# Tuning a minibinder against Mycolicibacterium Gp34

The starting design is a 92-residue minibinder that rests its helices against the Gp34 protein from Mycolicibacterium and pairs a short strand with the target's backbone. All structures and binding verdicts here are computed predictions, not measurements.

Target sequence: MAIGPSNWLINSQWDAALTGIPFVVNQPYVQFHSADPGSGGTSNIIAIDRQAAFFERDTDGHWRTAGAPLEVSVDVGTDVTITHISIHDAFSAGNWMINMVGNQPILVVNGDLLTLSDRIQWTVTDWVS

Starting binder: SRFREALAPYLELMAKPHPTEEEREEAARSFDEILALLGDDETAKERFRRAQARMFEASRGLPLFSMGDAVDPEELAEQARADAEILREELQ

In silico complex, binder last:
Amino acid sequence: MAIGPSNWLINSQWDAALTGIPFVVNQPYVQFHSADPGSGGTSNIIAIDRQAAFFERDTDGHWRTAGAPLEVSVDVGTDVTITHISIHDAFSAGNWMINMVGNQPILVVNGDLLTLSDRIQWTVTDWVS
Amino acid sequence: SRFREALAPYLELMAKPHPTEEEREEAARSFDEILALLGDDETAKERFRRAQARMFEASRGLPLFSMGDAVDPEELAEQARADAEILREELQ
């Protein structure tokens, strides 16, 4: 199982850099998973809608969620446990961008709303510093 | 109790700064066992939800999701100790 960016995302960035064709993700969406999302981010999907997310790079060079908090609203007839997320470039289907792991399992009881403010962060690894 | 017996190994795994994939899977199994013990006990479930909310507030500013490698080990260990205390207080 691979945590990290998809081949699509990596190749799109290199394609833009080397061919001059712009590459933009207009709106990333976070998908929630109860276990390893697998390649494509298609496994172990919790049946709730993807949430639009906004990211910015902070002064320390880390990418992190910004703006409106992410909401997890569970109304699927059972409690859910979130262990992973994936990020995609559309509300449904679209291109898989990245898989990430939770630092702890998160219980969301059916009927509850969990609000996540600024809880997704990552750093592009420095190859030269 | 069975609950304390299930909670102890979970907390130990959560305090590790660089868990292996096997250790992460073991932590998830321990968490599932805890949820099973909470089951139909609405009072215990409510206390667990409160503990989780407190743990999230205490860790404000730290990620809940990442690529697995970006956390300061000392800060992680401190957070795990705080989480253990919160769980102990709320689930007594």
């Amino acid at each position: 199982m691979a945590i990290g960016p998809s081949n699509w995302l990596i190749n799109s960035q290199w394609d833009a850099a080397l061919t001059g064709i712009p590459f933009v993700v207009n709106q990333p969406y976070v998908q929630f998973h109860s276990a390893d999302p697998g390649s494509g981010g298609t496994s172990n999907i919790i049946a709730i809608d993807r949430q639009a997310a906004f990211f910015e790079r902070d002064t320390d060079g880390h990418w992190r969620t910004a703006g409106a908090p992410l909401e997890v609203s569970v109304d699927v007839g059972t409690d859910v446990t979130i262990t992973h997320i994936s990020i995609h470039d559309a509300f449904s289907a679209g291109n898989w961008m990245i898989n990430m792991v939770g630092n702890q399992p998160i219980l969301v009881v059916n009927g509850d709303l969990l609000t996540l403010s600024d809880r997704i962060q990552w750093t592009v690894t420095d190859w030269v510093s | 109790s069975r609950f304390r017996e299930a909670l102890a190994p979970y907390l130990e795994l959560m305090a590790k700064p660089h868990p292996t994939e096997e250790e992460r899977e073991e932590a998830a199994r321990s968490f599932d066992e805890i949820l099973a013990l909470l089951g139909d006990d609405e009072t215990a479930k409510e206390r667990f939800r409160r503990a989780q909310a407190r743990m999230f507030e205490a860790s404000r500013g730290l990620p809940l999701f990442s690529m697995g490698d970006a956390v300061d080990p000392e800060e992680l260990a401190e957070q795990a100790r705080a989480d253990a205390e919160i769980l102990r207080e709320e689930l007594q």

Binder helices 2 and 3 cover the target's P105, I106 and L107. A binder loop then passes target R119 and leads into the strand, where F65 sits among target I82, I85, I106 and I120.

## The helical face and the adjoining strand

Q: Binder F48, in helix 3, rests on target L107. Does F48S improve predicted binding over the starting design?

A: No, it declines. Serine only grazes target L107 and V109, and binder K45 loses its salt bridge to target D79. The small polar side chain probably leaves L107 poorly covered.

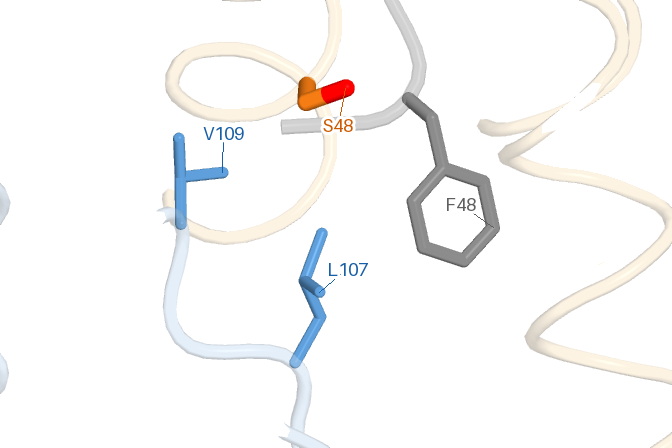
F48S beside target L107 and V109, with the old side chain gray, the new one orange and target residues blue. Here and below, any dashes link polar atoms that lie close in one sampled model; some don't hold up in repeat predictions, and the text doesn't count them.

Q: Binder F31 in helix 2 touches target T81, P105 and L107. On the strand, S66 has a backbone hydrogen bond to target V101, and M67 meets target P5, I98 and W122. Are F31M, S66A and M67R together a help, a hindrance or neither?

A: A predicted hindrance. M31 keeps only target P105, and A66 loses the bond. R67 meets target G4 and pairs with the backbone of Q121 and T123, but gives up methionine's contacts. Lost nonpolar contact may be responsible, though no mutation is isolated.

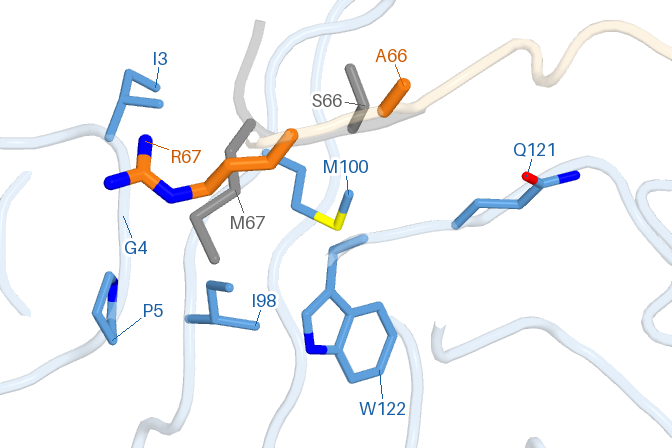
M67R and S66A near target G4, P5, I98 and W122.

Q: Binder loop residue P63 touches target Q121 and bonds through its backbone to target N103. Does P63S retain, exceed or fall short of the running best's binding?

A: It is predicted to fall short. Serine keeps the same contacts, so they do not explain the decline. Proline's rigidity may help shape the loop.

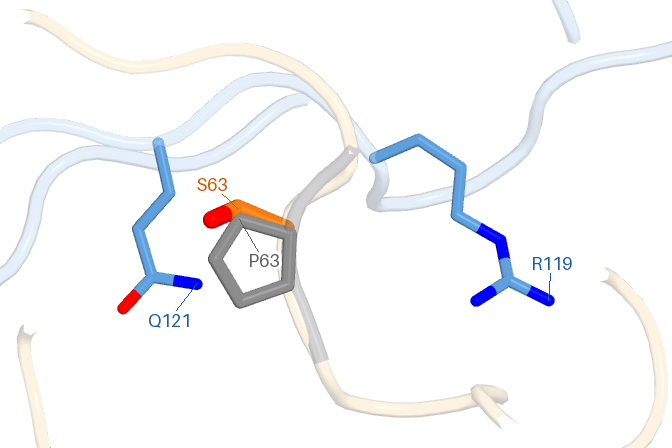
P63S beside target R119 and Q121.

Q: Binder F31 covers target T81, P105 and L107, its helix neighbor L35 also meets L107, and S59 in helix 3 hydrogen-bonds to target R119. Is the F31Y, L35E and S59D mutant a worse binder than the running best?

A: Yes, it is modelled as far worse, and its placement is too uncertain to read contacts from. Adding polar groups beside target L107 is one plausible cause.

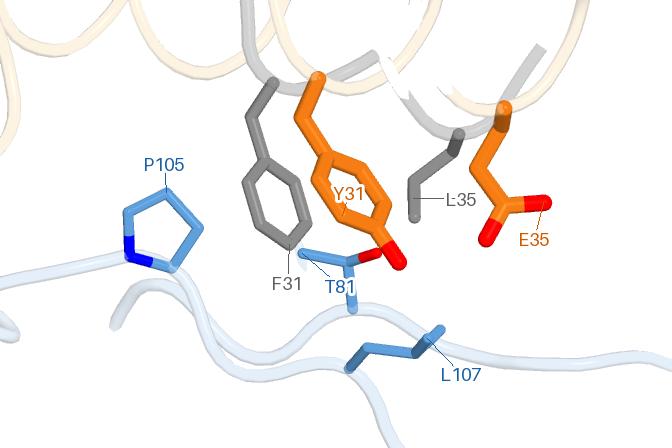
F31Y and L35E, laid onto the earlier design's pose, near target T81, P105 and L107.

Q: Binder F56 in helix 3 lies against target I106 and L114, with a backbone bond to R119. Does F56E improve binding?

A: No, predicted binding drops sharply. Glutamate touches target L116, bonds to the backbone of S117 and forms a salt bridge with R119, while binder S59 loses a bond to that arginine. The new polar links apparently cannot replace a ring covering hydrophobic side chains.

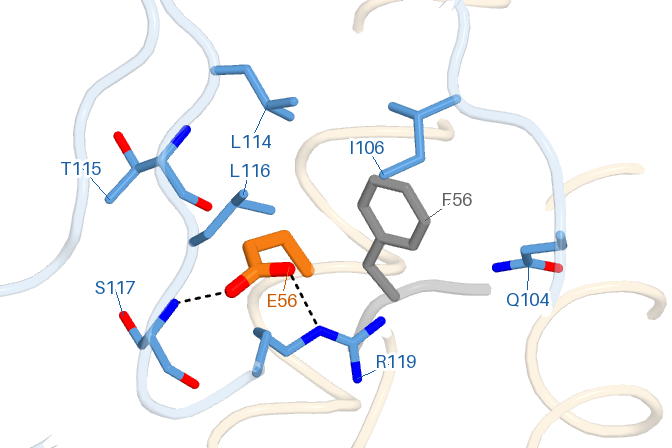
F56E among target I106, L114, L116, S117 and R119.

Q: Binder M14 in helix 1 touches target Q104, while R24 in helix 2 and the backbone of S66 engage target V101. What is the verdict on M14Q, R24W and S66Q?

A: A large predicted hindrance. Q14 stays against target Q104, W24 spreads over target V101, G102 and Q104, and Q66 loses the backbone bond. The contacts do not single out a cause.

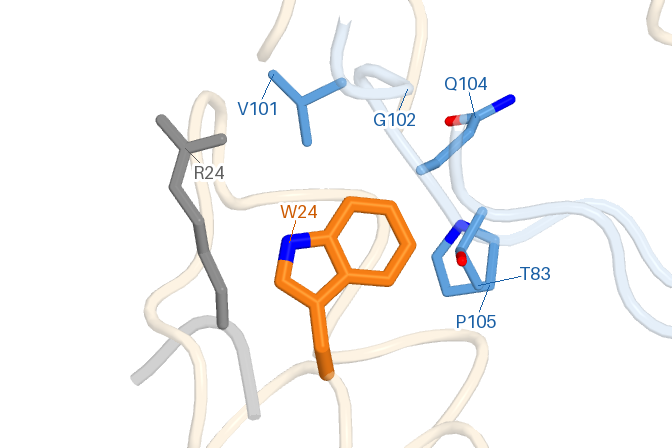
R24W beside target V101, G102 and Q104.

Q: Binder M14 touches target Q104, loop residue L62 bonds through its backbone to target R119, and M67 meets target P5, I98 and W122. Does the M14Q, L62M and M67Y mutant match, exceed or trail the running best?

A: It exceeds it in predicted binding and becomes the running best. Y67 spans target I3, G4, P5, I98 and M100 and pairs with the backbone of Q121 and T123. Q14 bonds to the backbone of target N103, M62 keeps its bond, and binder S66 loses its own. The ring's broad coverage may contribute, but credit belongs to the set.

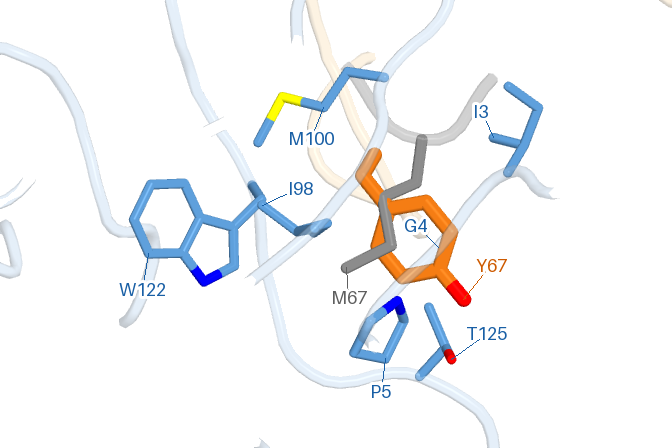
M67Y against target I3, G4, P5, I98 and M100.

Q: Binder Y67 now reaches from target I3, G4 and P5 to I98 and M100. Does Y67L make a worse binder?

A: Yes, it is predicted to bind worse. Leucine keeps the backbone pairing and target I98 and M100 but loses I3, G4 and P5, suggesting that the ring's reach matters.

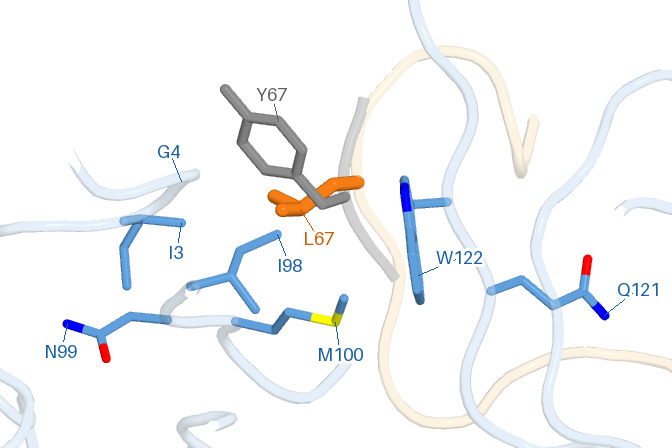
Y67L near target I3, G4, I98 and M100.

## Around the target's N103 to L107 segment

Q: Binder A27 in helix 2 has no lasting contact with the target. Does A27M improve binding?

A: Yes, predicted binding improves, and this mutant becomes the running best. Methionine reaches target P105, probably filling spare space with a flexible nonpolar chain. Binder F31 gains contact with target L107, and binder M55 with target Q104, although some contacts lapse, including binder Y10's with P105.

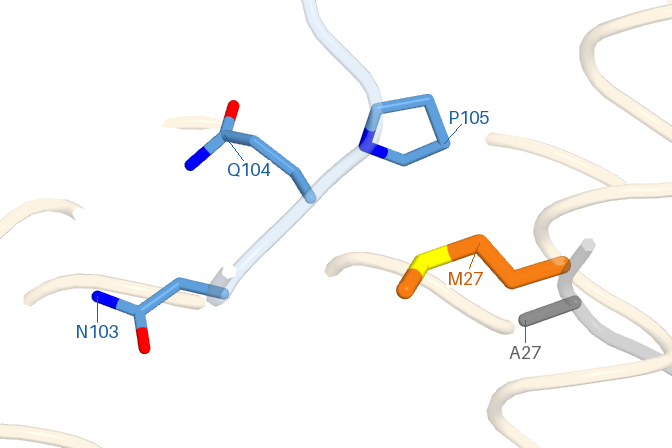
A27M beside target N103, Q104 and P105.

Q: Binder S66 now only brushes target M100, V101, N103 and Q121. Is S66D a help, a hindrance or neither?

A: A large hindrance in the prediction. Aspartate hydrogen-bonds to target Q121, but binder M55, P63 and A70 lose contacts. A charge may be costly this close to the target's nonpolar residues, and aspartate generally suits strands poorly.

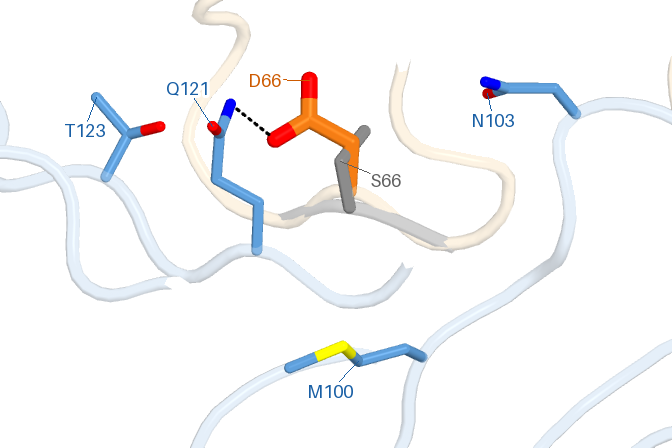
S66D near target M100, N103, Q121 and T123.

Q: Binder loop residue L64 pairs with the backbone of target N103 and R119 and leans on R119. Does L64M retain, exceed or fall short of the running best's binding?

A: Its computed binding falls short. Methionine makes the same contacts, leaving the decline unexplained.

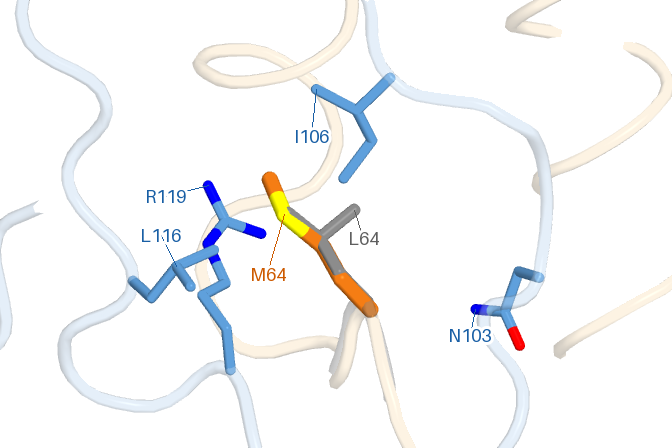
L64M among target N103, I106, L116 and R119.

Q: Binder F31 sits over target T81, P105 and L107. Is the binder worse after F31W?

A: Yes, it is predicted to be far worse. Tryptophan touches the same residues, but binder M27, L35 and M55 lose their contacts with target P105, L107 and Q104, respectively. The larger ring probably disturbs a close fit.

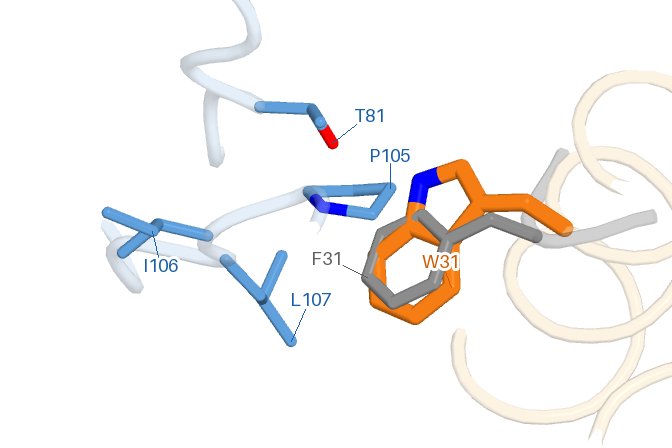
F31W against target T81, P105, I106 and L107.

## The strand edge and the rim

Q: Binder S66 skims target M100, V101, N103 and Q121, while E78 and A80 in helix 4 make no consistent contact. Do S66D, E78R and A80Q improve binding?

A: No, modelled binding declines. D66 hydrogen-bonds to target N103, Q80 just reaches that residue, and R78 finds no partner. Binder E21, M55 and P63 lose contacts. S66D is the likeliest cause, given its effect alone.

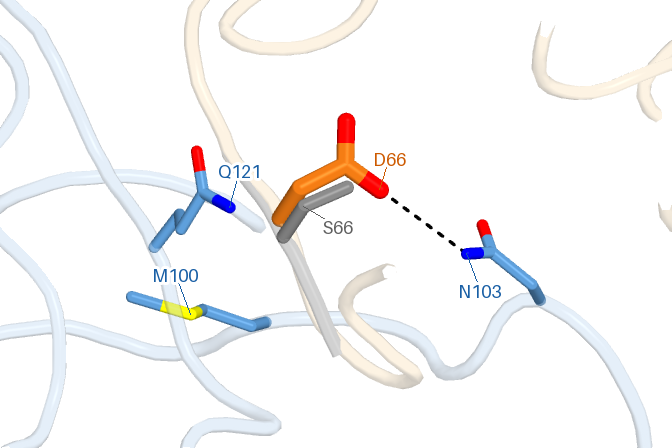
S66D beside target M100, N103 and Q121.

Q: Binder P17 in a loop and D32 in helix 2 have no regular target partner, and S66 makes only light contact. How do P17T, D32N and S66D affect binding?

A: They are a large predicted hindrance. N32 gains a hydrogen bond to target T81, D66 remains loosely engaged, and binder M55 and P63 again lose contacts, as does D83. The strand aspartate is again a plausible cause.

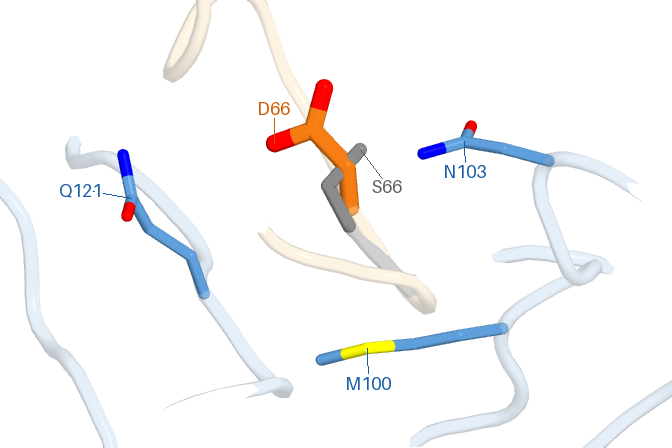
S66D with target M100, N103 and Q121.

Q: Binder E21 in helix 2 touches target M1. Does E21M retain, exceed or fall short of the running best's binding?

A: It retains about the same predicted binding and is not carried forward. Methionine also touches target M1, suggesting that this contact does not depend on charge.

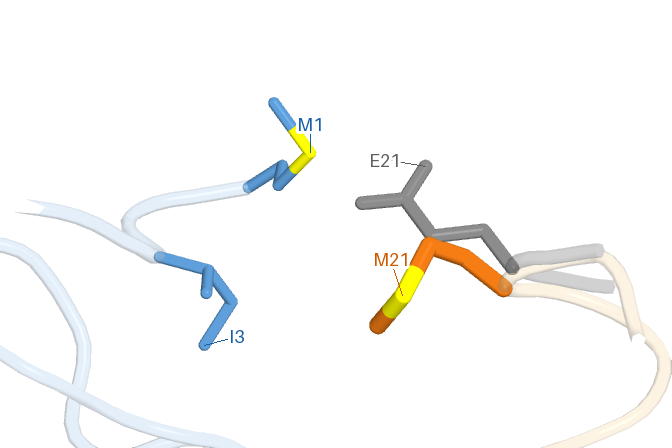
E21M near target M1 and I3.

Q: Binder D32 lacks a stable contact, S66 lies lightly against the target, and loop residue D69 grazes target H62, T123 and T125. Do D32N, S66D and D69S make a worse binder?

A: Yes, far worse by prediction. N32 bonds to target T81 and D66 to target Q121, but S69 has no lasting contact and binder A70 loses target H62 and Q121. Binder E25 also sits near the like-charged target D36. S66D could account for much of the loss.

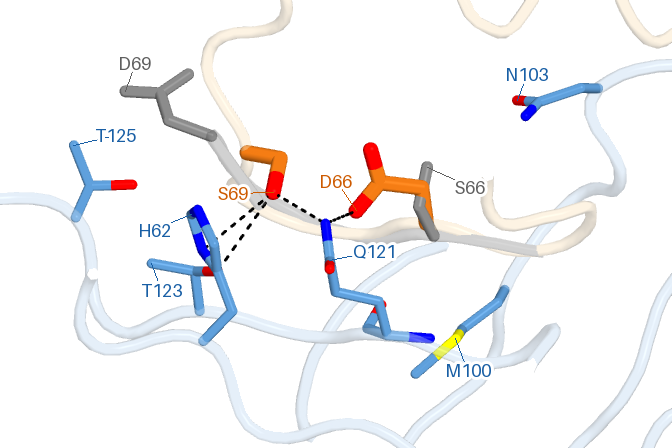
S66D and D69S near target H62, Q121, T123 and T125.

## Polar contacts and the flanking helices

Q: Binder Q14 hydrogen-bonds to target Q104, and S59 to target R119. Q52 in helix 3 lies against target I106 and L107 and bonds to the latter's backbone. Do Q14H, Q52M and S59E improve binding?

A: No, predicted binding falls steeply. H14 only brushes target Q104, while M52 and E59 hold no consistent contact. Lost hydrogen bonds probably matter, though each mutation's share is unknown.

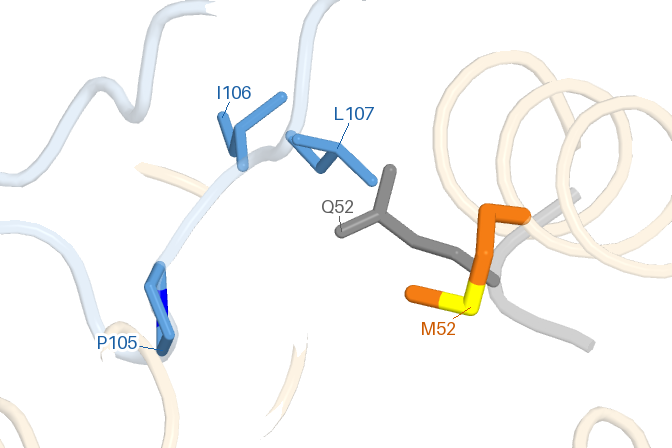
Q52M beside target P105, I106 and L107.

Q: Binder L76 in helix 4 just reaches target N103. Is L76M a help, a hindrance or neither?

A: A predicted hindrance. Methionine touches target N103 just as lightly, but binder M27, F31 and M55 lose contacts. The effect may be indirect, through a shift in helix packing.

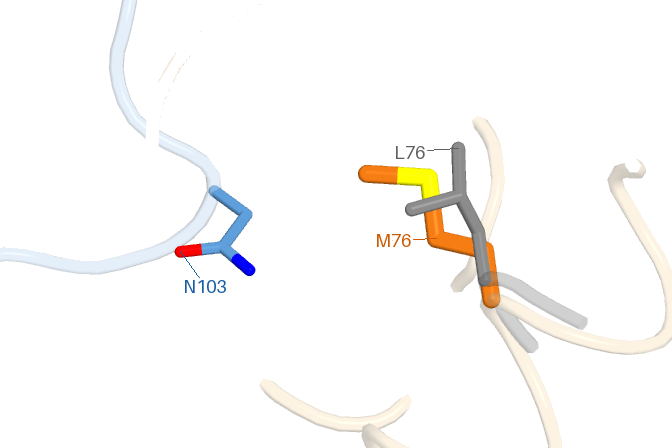
L76M near target N103.

Q: Binder E25 in helix 2 has no regular partner, Y67 covers target I3, G4, P5, I98 and M100, and L76 skims target N103. Does the E25V, Y67F and L76T mutant match, exceed or trail the running best?

A: It trails in predicted binding. F67 preserves tyrosine's contacts, V25 and T76 have no stable ones, and binder P63 and A70 lose some. The decline cannot be pinned on the missing hydroxyl, because the mutations come together.

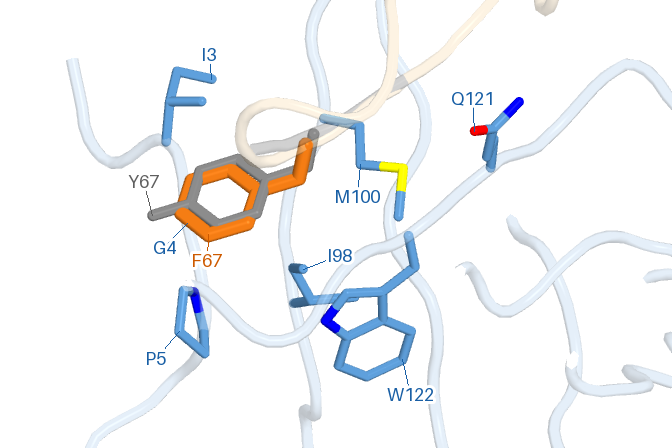
Y67F against target I3, G4, P5, I98 and M100.

## The whole interface

The overall best carries M14Q, A27M, L62M and M67Y. It is predicted to bind far better than the starting design, with a confidently modelled interface.

Final binder: SRFREALAPYLELQAKPHPTEEEREEMARSFDEILALLGDDETAKERFRRAQARMFEASRGMPLFSYGDAVDPEELAEQARADAEILREELQ

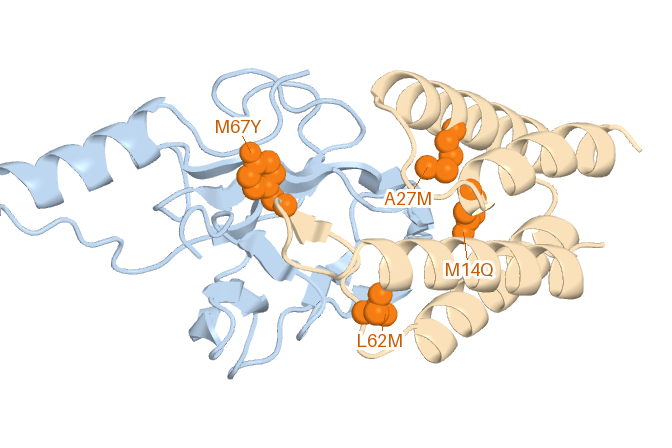
The final complex, with the target pale blue, the binder pale orange and side chains that differ from the start as orange spheres.

The predictions favor well-fitted nonpolar cover over target P105, I106, L107 and L114, supplied by binder M27, F31, L35, F48 and F56. Size matters: methionine is preferred to alanine at 27, and phenylalanine to tryptophan at 31. On the binder's strand, they favor backbone pairing with target R119, Q121 and T123, and a tyrosine at 67 that reaches the target's N-terminal residues. Binder F65 and the hydrogen-bonding Q52 and S59 also appear to carry the interface, though none is tested alone.

The predictions tolerate methionine at binder position 21 but favor keeping P63, L64 and L76. They argue against serine at 48, glutamate at 56 and aspartate at 66, even where the replacement adds a hydrogen bond or salt bridge.